# Side-chain edits in a minibinder against a hemerythrin-like protein

The target is a hemerythrin-like domain-containing protein from Rhodospirillales. The site is a helical surface where nonpolar side chains lie among polar and charged ones, and the binder is a 93-residue minibinder.

Target sequence: MVVLAWSEAYSVGSAMIDSDHRILINLVNQLHDAMETGQSRDVLCSVLNVLAEYVEHHFHREELLMERIGYPERATHIQNHRELENKVRAVRDRWLAGERQVLDDEVLTFLKRWLSDHILRADLAYRPWIEAAETRGGSGDGGGAMTL

Starting binder sequence: NPDQGFSEEQVQRALRELRRLRRIIRRGDPSLAEEVFISLALIVYYFERSSRVQRLAKEVLEEWLRRTKDESVRYNIRHLLRKVDRIREELAQ

Folding the sequences together gives this model.
Amino acid sequence: MVVLAWSEAYSVGSAMIDSDHRILINLVNQLHDAMETGQSRDVLCSVLNVLAEYVEHHFHREELLMERIGYPERATHIQNHRELENKVRAVRDRWLAGERQVLDDEVLTFLKRWLSDHILRADLAYRPWIEAAETRGGSGDGGGAMTL
Amino acid sequence: NPDQGFSEEQVQRALRELRRLRRIIRRGDPSLAEEVFISLALIVYYFERSSRVQRLAKEVLEEWLRRTKDESVRYNIRHLLRKVDRIREELAQ
Repeated sequence: MVVLAWSEAYSVGSAMIDSDHRILINLVNQLHDAMETGQSRDVLCSVLNVLAEYVEHHFHREELLMERIGYPERATHIQNHRELENKVRAVRDRWLAGERQVLDDEVLTFLKRWLSDHILRADLAYRPWIEAAETRGGSGDGGGAMTL
Repeated sequence: NPDQGFSEEQVQRALRELRRLRRIIRRGDPSLAEEVFISLALIVYYFERSSRVQRLAKEVLEEWLRRTKDESVRYNIRHLLRKVDRIREELAQ
């Protein structure tokens, strides 16, 4: 069963960040499917490693975006990112250490909640700053295309 | 054994999947880029101990990097290529 489905209501106004969010949604769904179908330890390990790596990759990119657009709550947002990275990393590390019960319905529920909350509460909050930056770039900047 | 831990059937299945992804990349449909990237990443991480799979994965990623102009896709490709390069270096030891 799909854990989350992408909706245009999740769009933050950046094609790049929206793509990251769709990839994260897919990775969580792949983890869910692997658990439901009883895939091997090594399959679950590989999905979890890709997810953990991509979370850090996405957060770095999002933090650069928030700096470029002048988002005033960036520092608080970064703290939330570190907290989530640490939790995902801890799950992976315990799994790799042989703790088979660490990947269960509670972890999957946690991943669904943090991803939904991350997009719908934290990331949507910076959308007006993305839109404002695009308006300045389009109306008088004279520079090249702004890549957000 | 450069494919230690994998049966020949597992390796051949991965190589076929990589060739399928290469064909998708060559068609150039941008709507499939996210799915292709995820599939490549999962193959790379699962087959860390297969020299044959890592070699083909590198070739596919390099070809994709030459073909795409999408900076988000290019950034993701470069990230995964760094992982592949580390894997291949480790396998050579």

All structures and binding changes described here come from computer prediction, not from laboratory measurement.

Binder helix 2 runs along the target from S19, R22 and I23, past V47 and V50, to D42 and V43. Binder helix 4 meets target M16, E53, Y54, H57 and R61. Each step edits the working design, the best binder so far, and is compared with it. At first this is the starting sequence.

Step 1. Y46→W, in helix 2, is predicted to bind far worse. Tyrosine rests against target D42, V43 and S46, whereas tryptophan loses S46, which instead hydrogen-bonds to the binder's L42 backbone. The larger ring may fit this spot poorly. The edit is dropped.

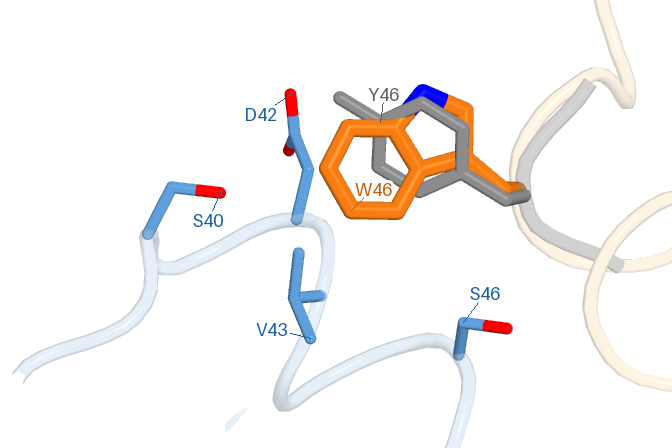
Y46→W, with the old side chain in gray, the new one in orange, and target S40, D42, V43 and S46 in blue. Only one of the repeated predictions is pictured each time, with dashes for its possible hydrogen bonds; the text follows the consensus of the predictions, so the two can differ.

Step 2. With L42→D and Y45→I, both in helix 2, computed binding goes down sharply. Leucine lies against target V47 and V50, and tyrosine against S46, N49 and V50, but the variant cannot be placed reliably. A carboxylate facing valines is plausibly costly, although this pair cannot apportion the blame. Neither edit is kept.

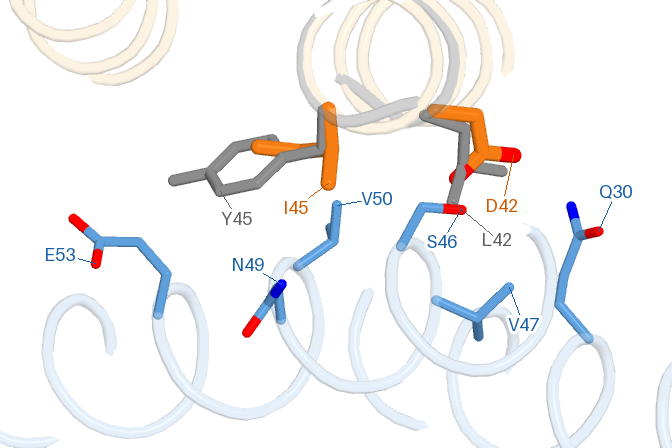
L42→D and Y45→I, overlaid on the earlier pose, near target S46, V47, N49 and V50.

Step 3. L42→Y comes out behind in the prediction. The binder takes a different pose, with tyrosine touching target R61 and L148 in place of V47 and V50. The valine patch apparently suits leucine better than a long ring with a polar tip, and L42 stays.

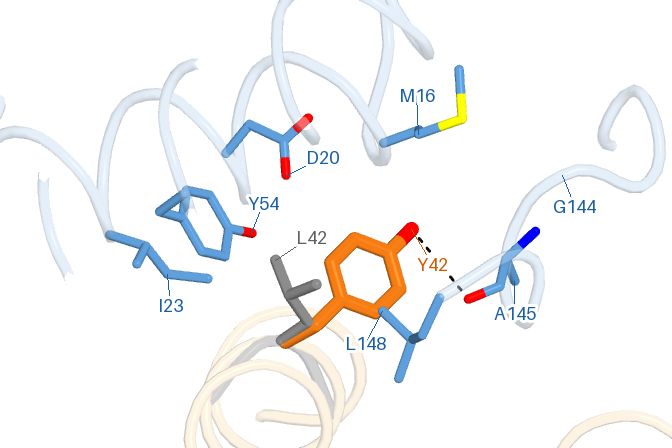
L42→Y, with the old binder overlaid on the new pose, near target M16, I23, Y54 and L148.

Step 4. E34→L, in helix 2, is predicted to destabilize the complex greatly. Glutamate forms a salt bridge with target R22, hydrogen-bonds to S19 and leans on I23. Leucine can supply neither polar interaction, which may be why no dependable pose emerges. E34 is retained.

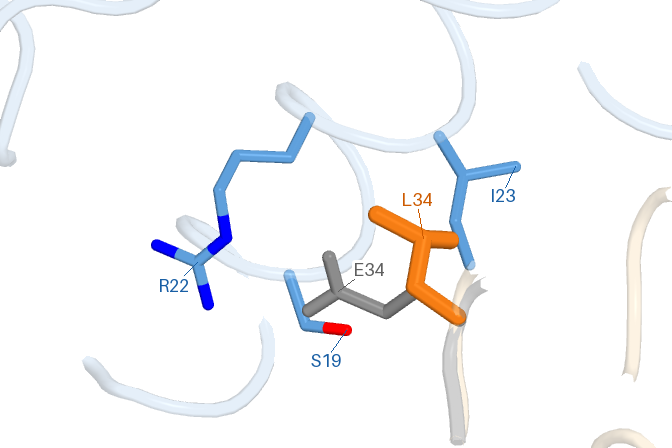
E34→L, superimposed on the earlier pose, beside target S19, R22 and I23.

Step 5. With Y46→L and N76→I, the modelled interaction gets much weaker. The original ring covers target D42, V43 and S46, while binder N76, in helix 4, hydrogen-bonds to target Y54, H57 and R61. Isoleucine's side chain cannot make such bonds, but the variant's placement is uncertain and either edit could be responsible. Both are discarded.

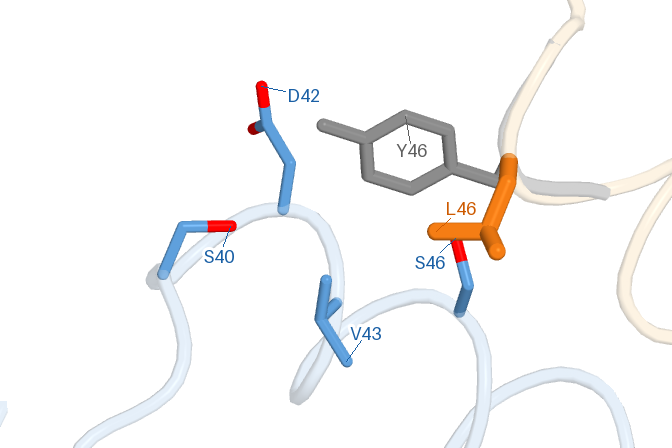
Y46→L beside target D42, V43 and S46.

Step 6. E34→T together with Y46→V comes out far behind in the prediction. Both new side chains are short and β-branched, a shape that helices tend to disfavor. Threonine also lacks a charge for target R22, and valine offers less surface to target D42, V43 and S46. No reliable pose tests these explanations, and the pair is dropped.

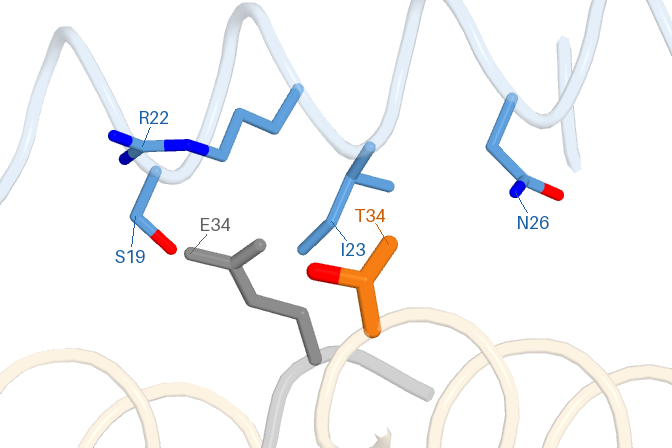
E34→T beside target S19, R22, I23 and N26.

Step 7. E34→D sends computed binding steeply down. Aspartate still pairs with target R22 and touches I23, but loses the hydrogen bond to S19 and the packing against S19 and R22. Charge alone seems insufficient without the reach of glutamate's extra methylene. The working design is unchanged.

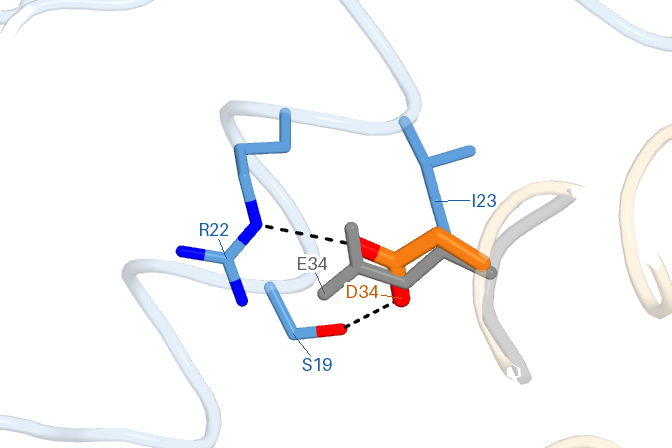
E34→D with target S19, R22 and I23.

Step 8. A variant with F37→S and I38→V, in helix 2, is predicted to bind much worse. Phenylalanine lies against target Y54, whereas serine only grazes I23, and binder N76 loses its hydrogen bond to Y54. Valine keeps isoleucine's contacts with target I23 and N26 and adds L27. The missing ring is a plausible cause, but the edits are not separated. Neither is kept.

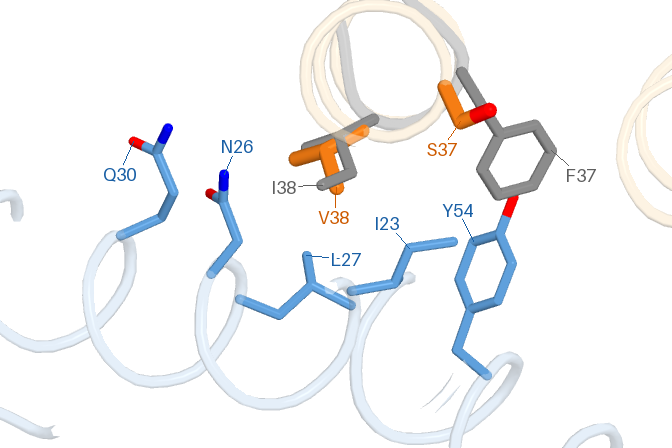
F37→S and I38→V among target I23, N26, L27 and Y54.

Step 9. After I38→F, the modelled interaction gets far weaker. Isoleucine fits against target I23 and N26, while the variant has no trustworthy pose. A rigid aromatic ring may be too bulky for that space, and the edit is set aside.

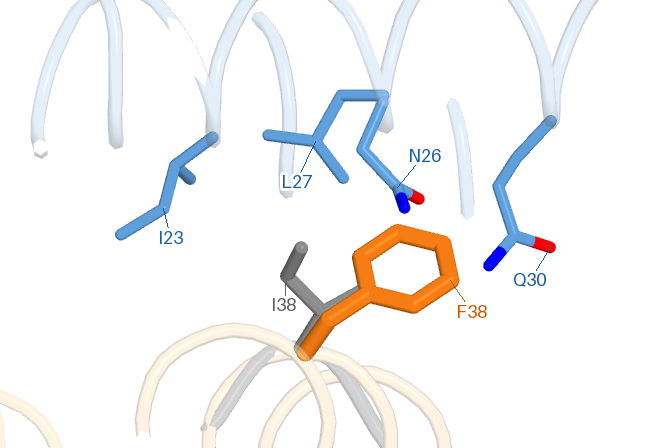
I38→F, overlaid on the earlier pose, near target I23, N26, L27 and Q30.

Step 10. I38→M is predicted to destabilize the complex severely. Methionine still reaches target I23 and N26 and adds L27, but the hydrogen bond from binder N76 to target H57 disappears, as does binder H79's contact with target E53. The longer chain may disturb how helix 4 sits. I38 stays.

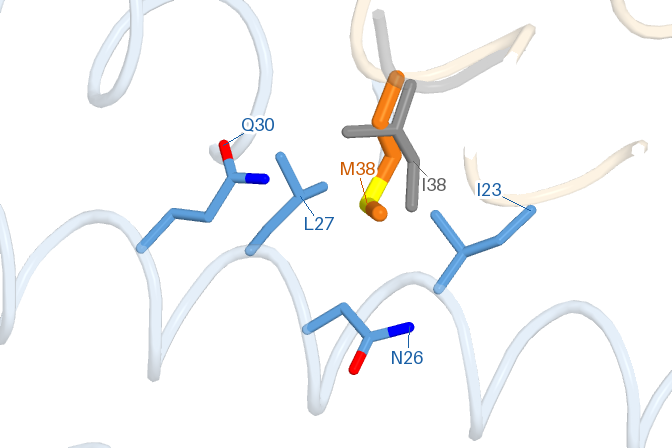
I38→M with target I23, N26, L27 and Q30.

Step 11. With Y45→I alone, computed binding goes down sharply. Tyrosine spans target S46, N49 and V50, a stretch that compact isoleucine probably cannot cover, and the variant's pose is uncertain. This edit could by itself account for step 2, leaving the effect of L42→D unknown. It is dropped.

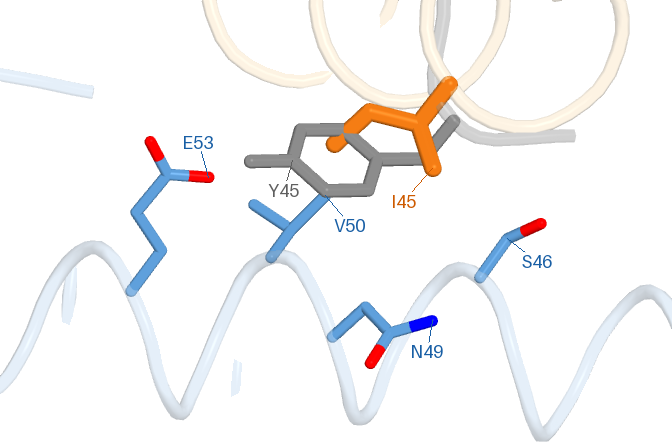
Y45→I beside target S46, N49, V50 and E53.

Step 12. I38→T is predicted to bind worse. Threonine touches target L27 instead of I23 and N26. Binder F37 picks up target I23, but binder A41 and Y45 lose target V50 and S46, respectively. Threonine's β-branch may explain why it costs less than phenylalanine or methionine, though it seems too small or polar to replace isoleucine, which remains.

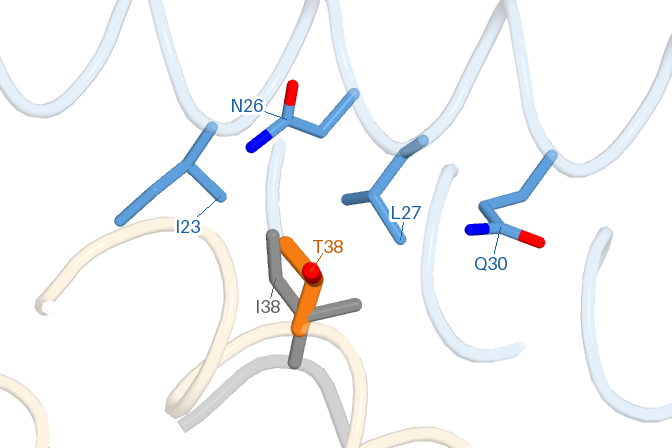
I38→T near target I23, N26, L27 and Q30.

Step 13. Y75→D and N76→Y, in helix 4, come out about level in the prediction. Aspartate replaces packing against target H57 and R61 with a hydrogen bond to H57 and a salt bridge to R61. The new tyrosine keeps asparagine's bonds to target Y54 and R61, trades the H57 bond for one to D20, and packs against a patch that includes I23 and M146. The added contacts bring no clear gain, and the pair is not adopted.

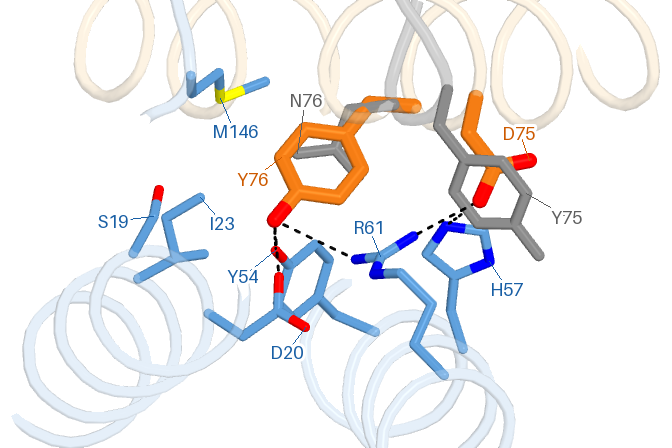
Y75→D and N76→Y among target D20, I23, Y54, H57, R61 and M146.

Step 14. E34→Q leaves the modelled interaction much weaker. Glutamine has glutamate's length but cannot form the salt bridge to target R22, and no reliable pose results. Read alongside step 7, this suggests that the position needs both charge and reach. E34 is kept.

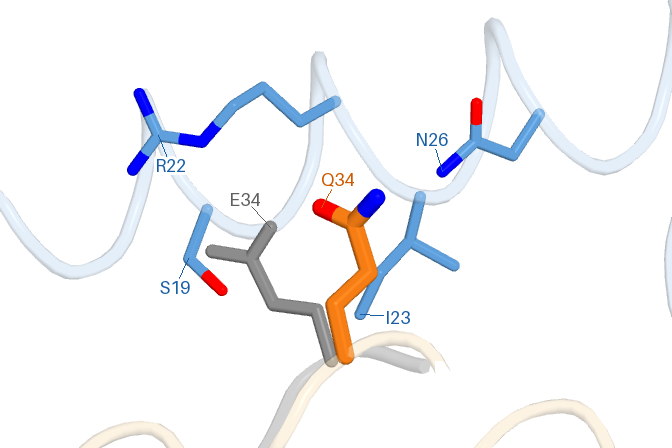
E34→Q beside target S19, R22, I23 and N26.

Step 15. S72→M, in helix 4, comes out far behind in the prediction. Both side chains touch target M16. Target H57, however, now hydrogen-bonds to binder H79 instead of N76, and H79 leaves target E53. The extra bulk may shift the helix without gaining a new partner of its own. Serine stays.

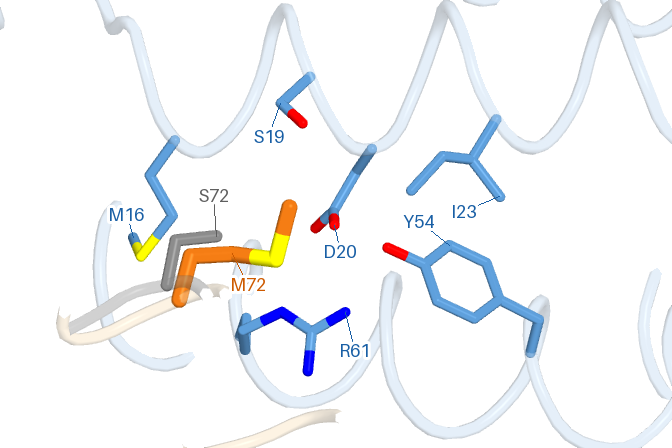
S72→M near target M16, D20, Y54 and R61.

Step 16. Y45→L is predicted to bind far worse. Where tyrosine covers target S46, N49 and V50, leucine yields no dependable pose. Leucine suits helices well, so the loss it shares with isoleucine points to the missing phenol ring more than to helix stability. The edit is discarded.

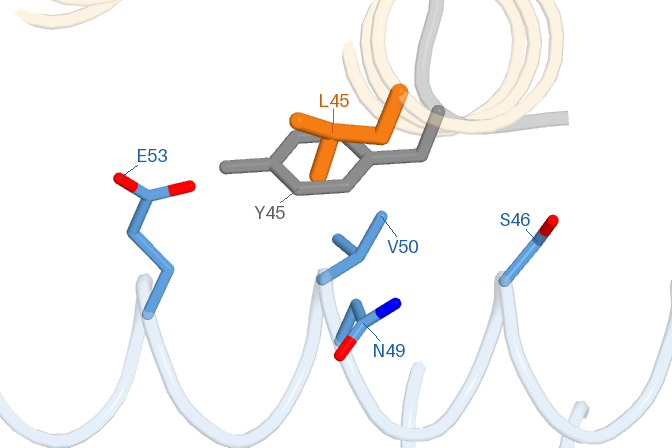
Y45→L with target S46, N49, V50 and E53.

Step 17. With Y46→H and E89→A, computed binding goes up. Histidine preserves the packing against target D42, V43 and S46 and adds a hydrogen bond to S46. Binder position 89, in helix 4, has no consistent target contact before or after. A small polar ring plausibly suits this partly polar patch, but neither edit is tested alone. Binder H79 loses target E53 here too, so that loss is a poor explanation for earlier declines. Both edits enter the working design.

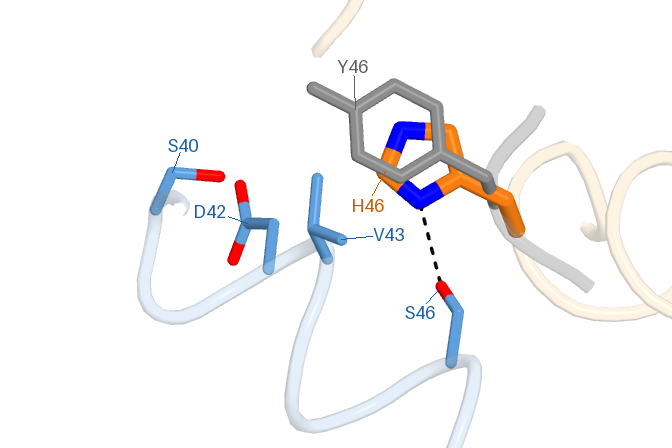
Y46→H beside target S40, D42, V43 and S46.

Step 18. Y75→D, added to the design carrying H46 and A89, is predicted to stabilize the complex. Tyrosine's packing against target H57 and R61 gives way to a salt bridge with R61, suggesting that this arginine is better served by an opposite charge. N76→Y may have masked the benefit in step 13, although the backgrounds also differ. The edit is carried forward.

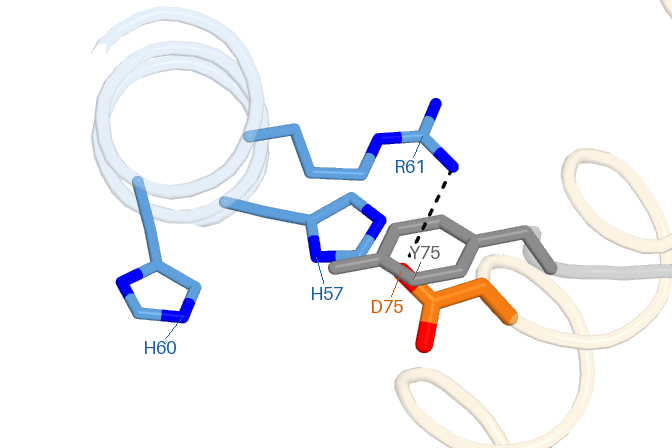
Y75→D with target H57, H60 and R61.

The best design in the series carries Y46→H, Y75→D and E89→A, and is predicted to bind far better than the start, with a confidently modelled interface.

Final binder sequence: NPDQGFSEEQVQRALRELRRLRRIIRRGDPSLAEEVFISLALIVYHFERSSRVQRLAKEVLEEWLRRTKDESVRDNIRHLLRKVDRIRAELAQ

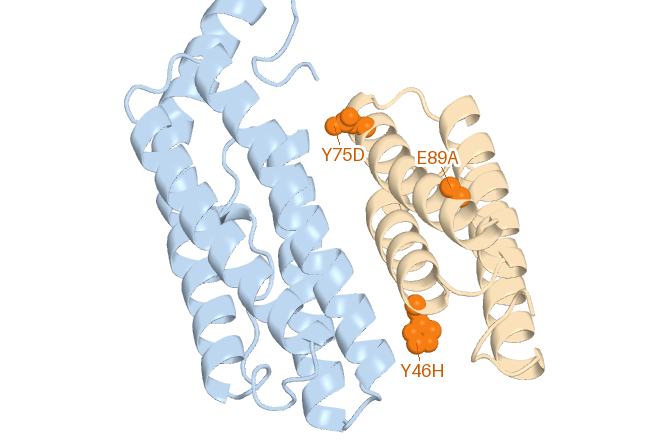
The final complex, with the target pale blue, the binder pale orange, and binder H46, D75 and A89 as orange spheres.

The predictions favor a closely fitted nonpolar core on binder helix 2: F37 against target Y54, I38 against I23 and N26, A41 against V50, and L42 against V47 and V50. Beside this core they favor rings, with binder Y45 over target N49, V50 and E53, and binder H46, tested only alongside A89, hydrogen-bonded to target S46.

Around the core, they favor an acid for each of the site's arginines: binder E34 for target R22, with the length to reach S19, and binder D75 for target R61. Helix 4 also supplies a small S72 beside target M16, N76 bonded to target Y54, H57 and R61, and H79 against target E53 and H57. In the binder, the predictions disfavor shortening or neutralizing E34, changing the size or polarity of I38, adding bulk at 42, 46 or 72, and replacing the ring at 45 with an aliphatic side chain.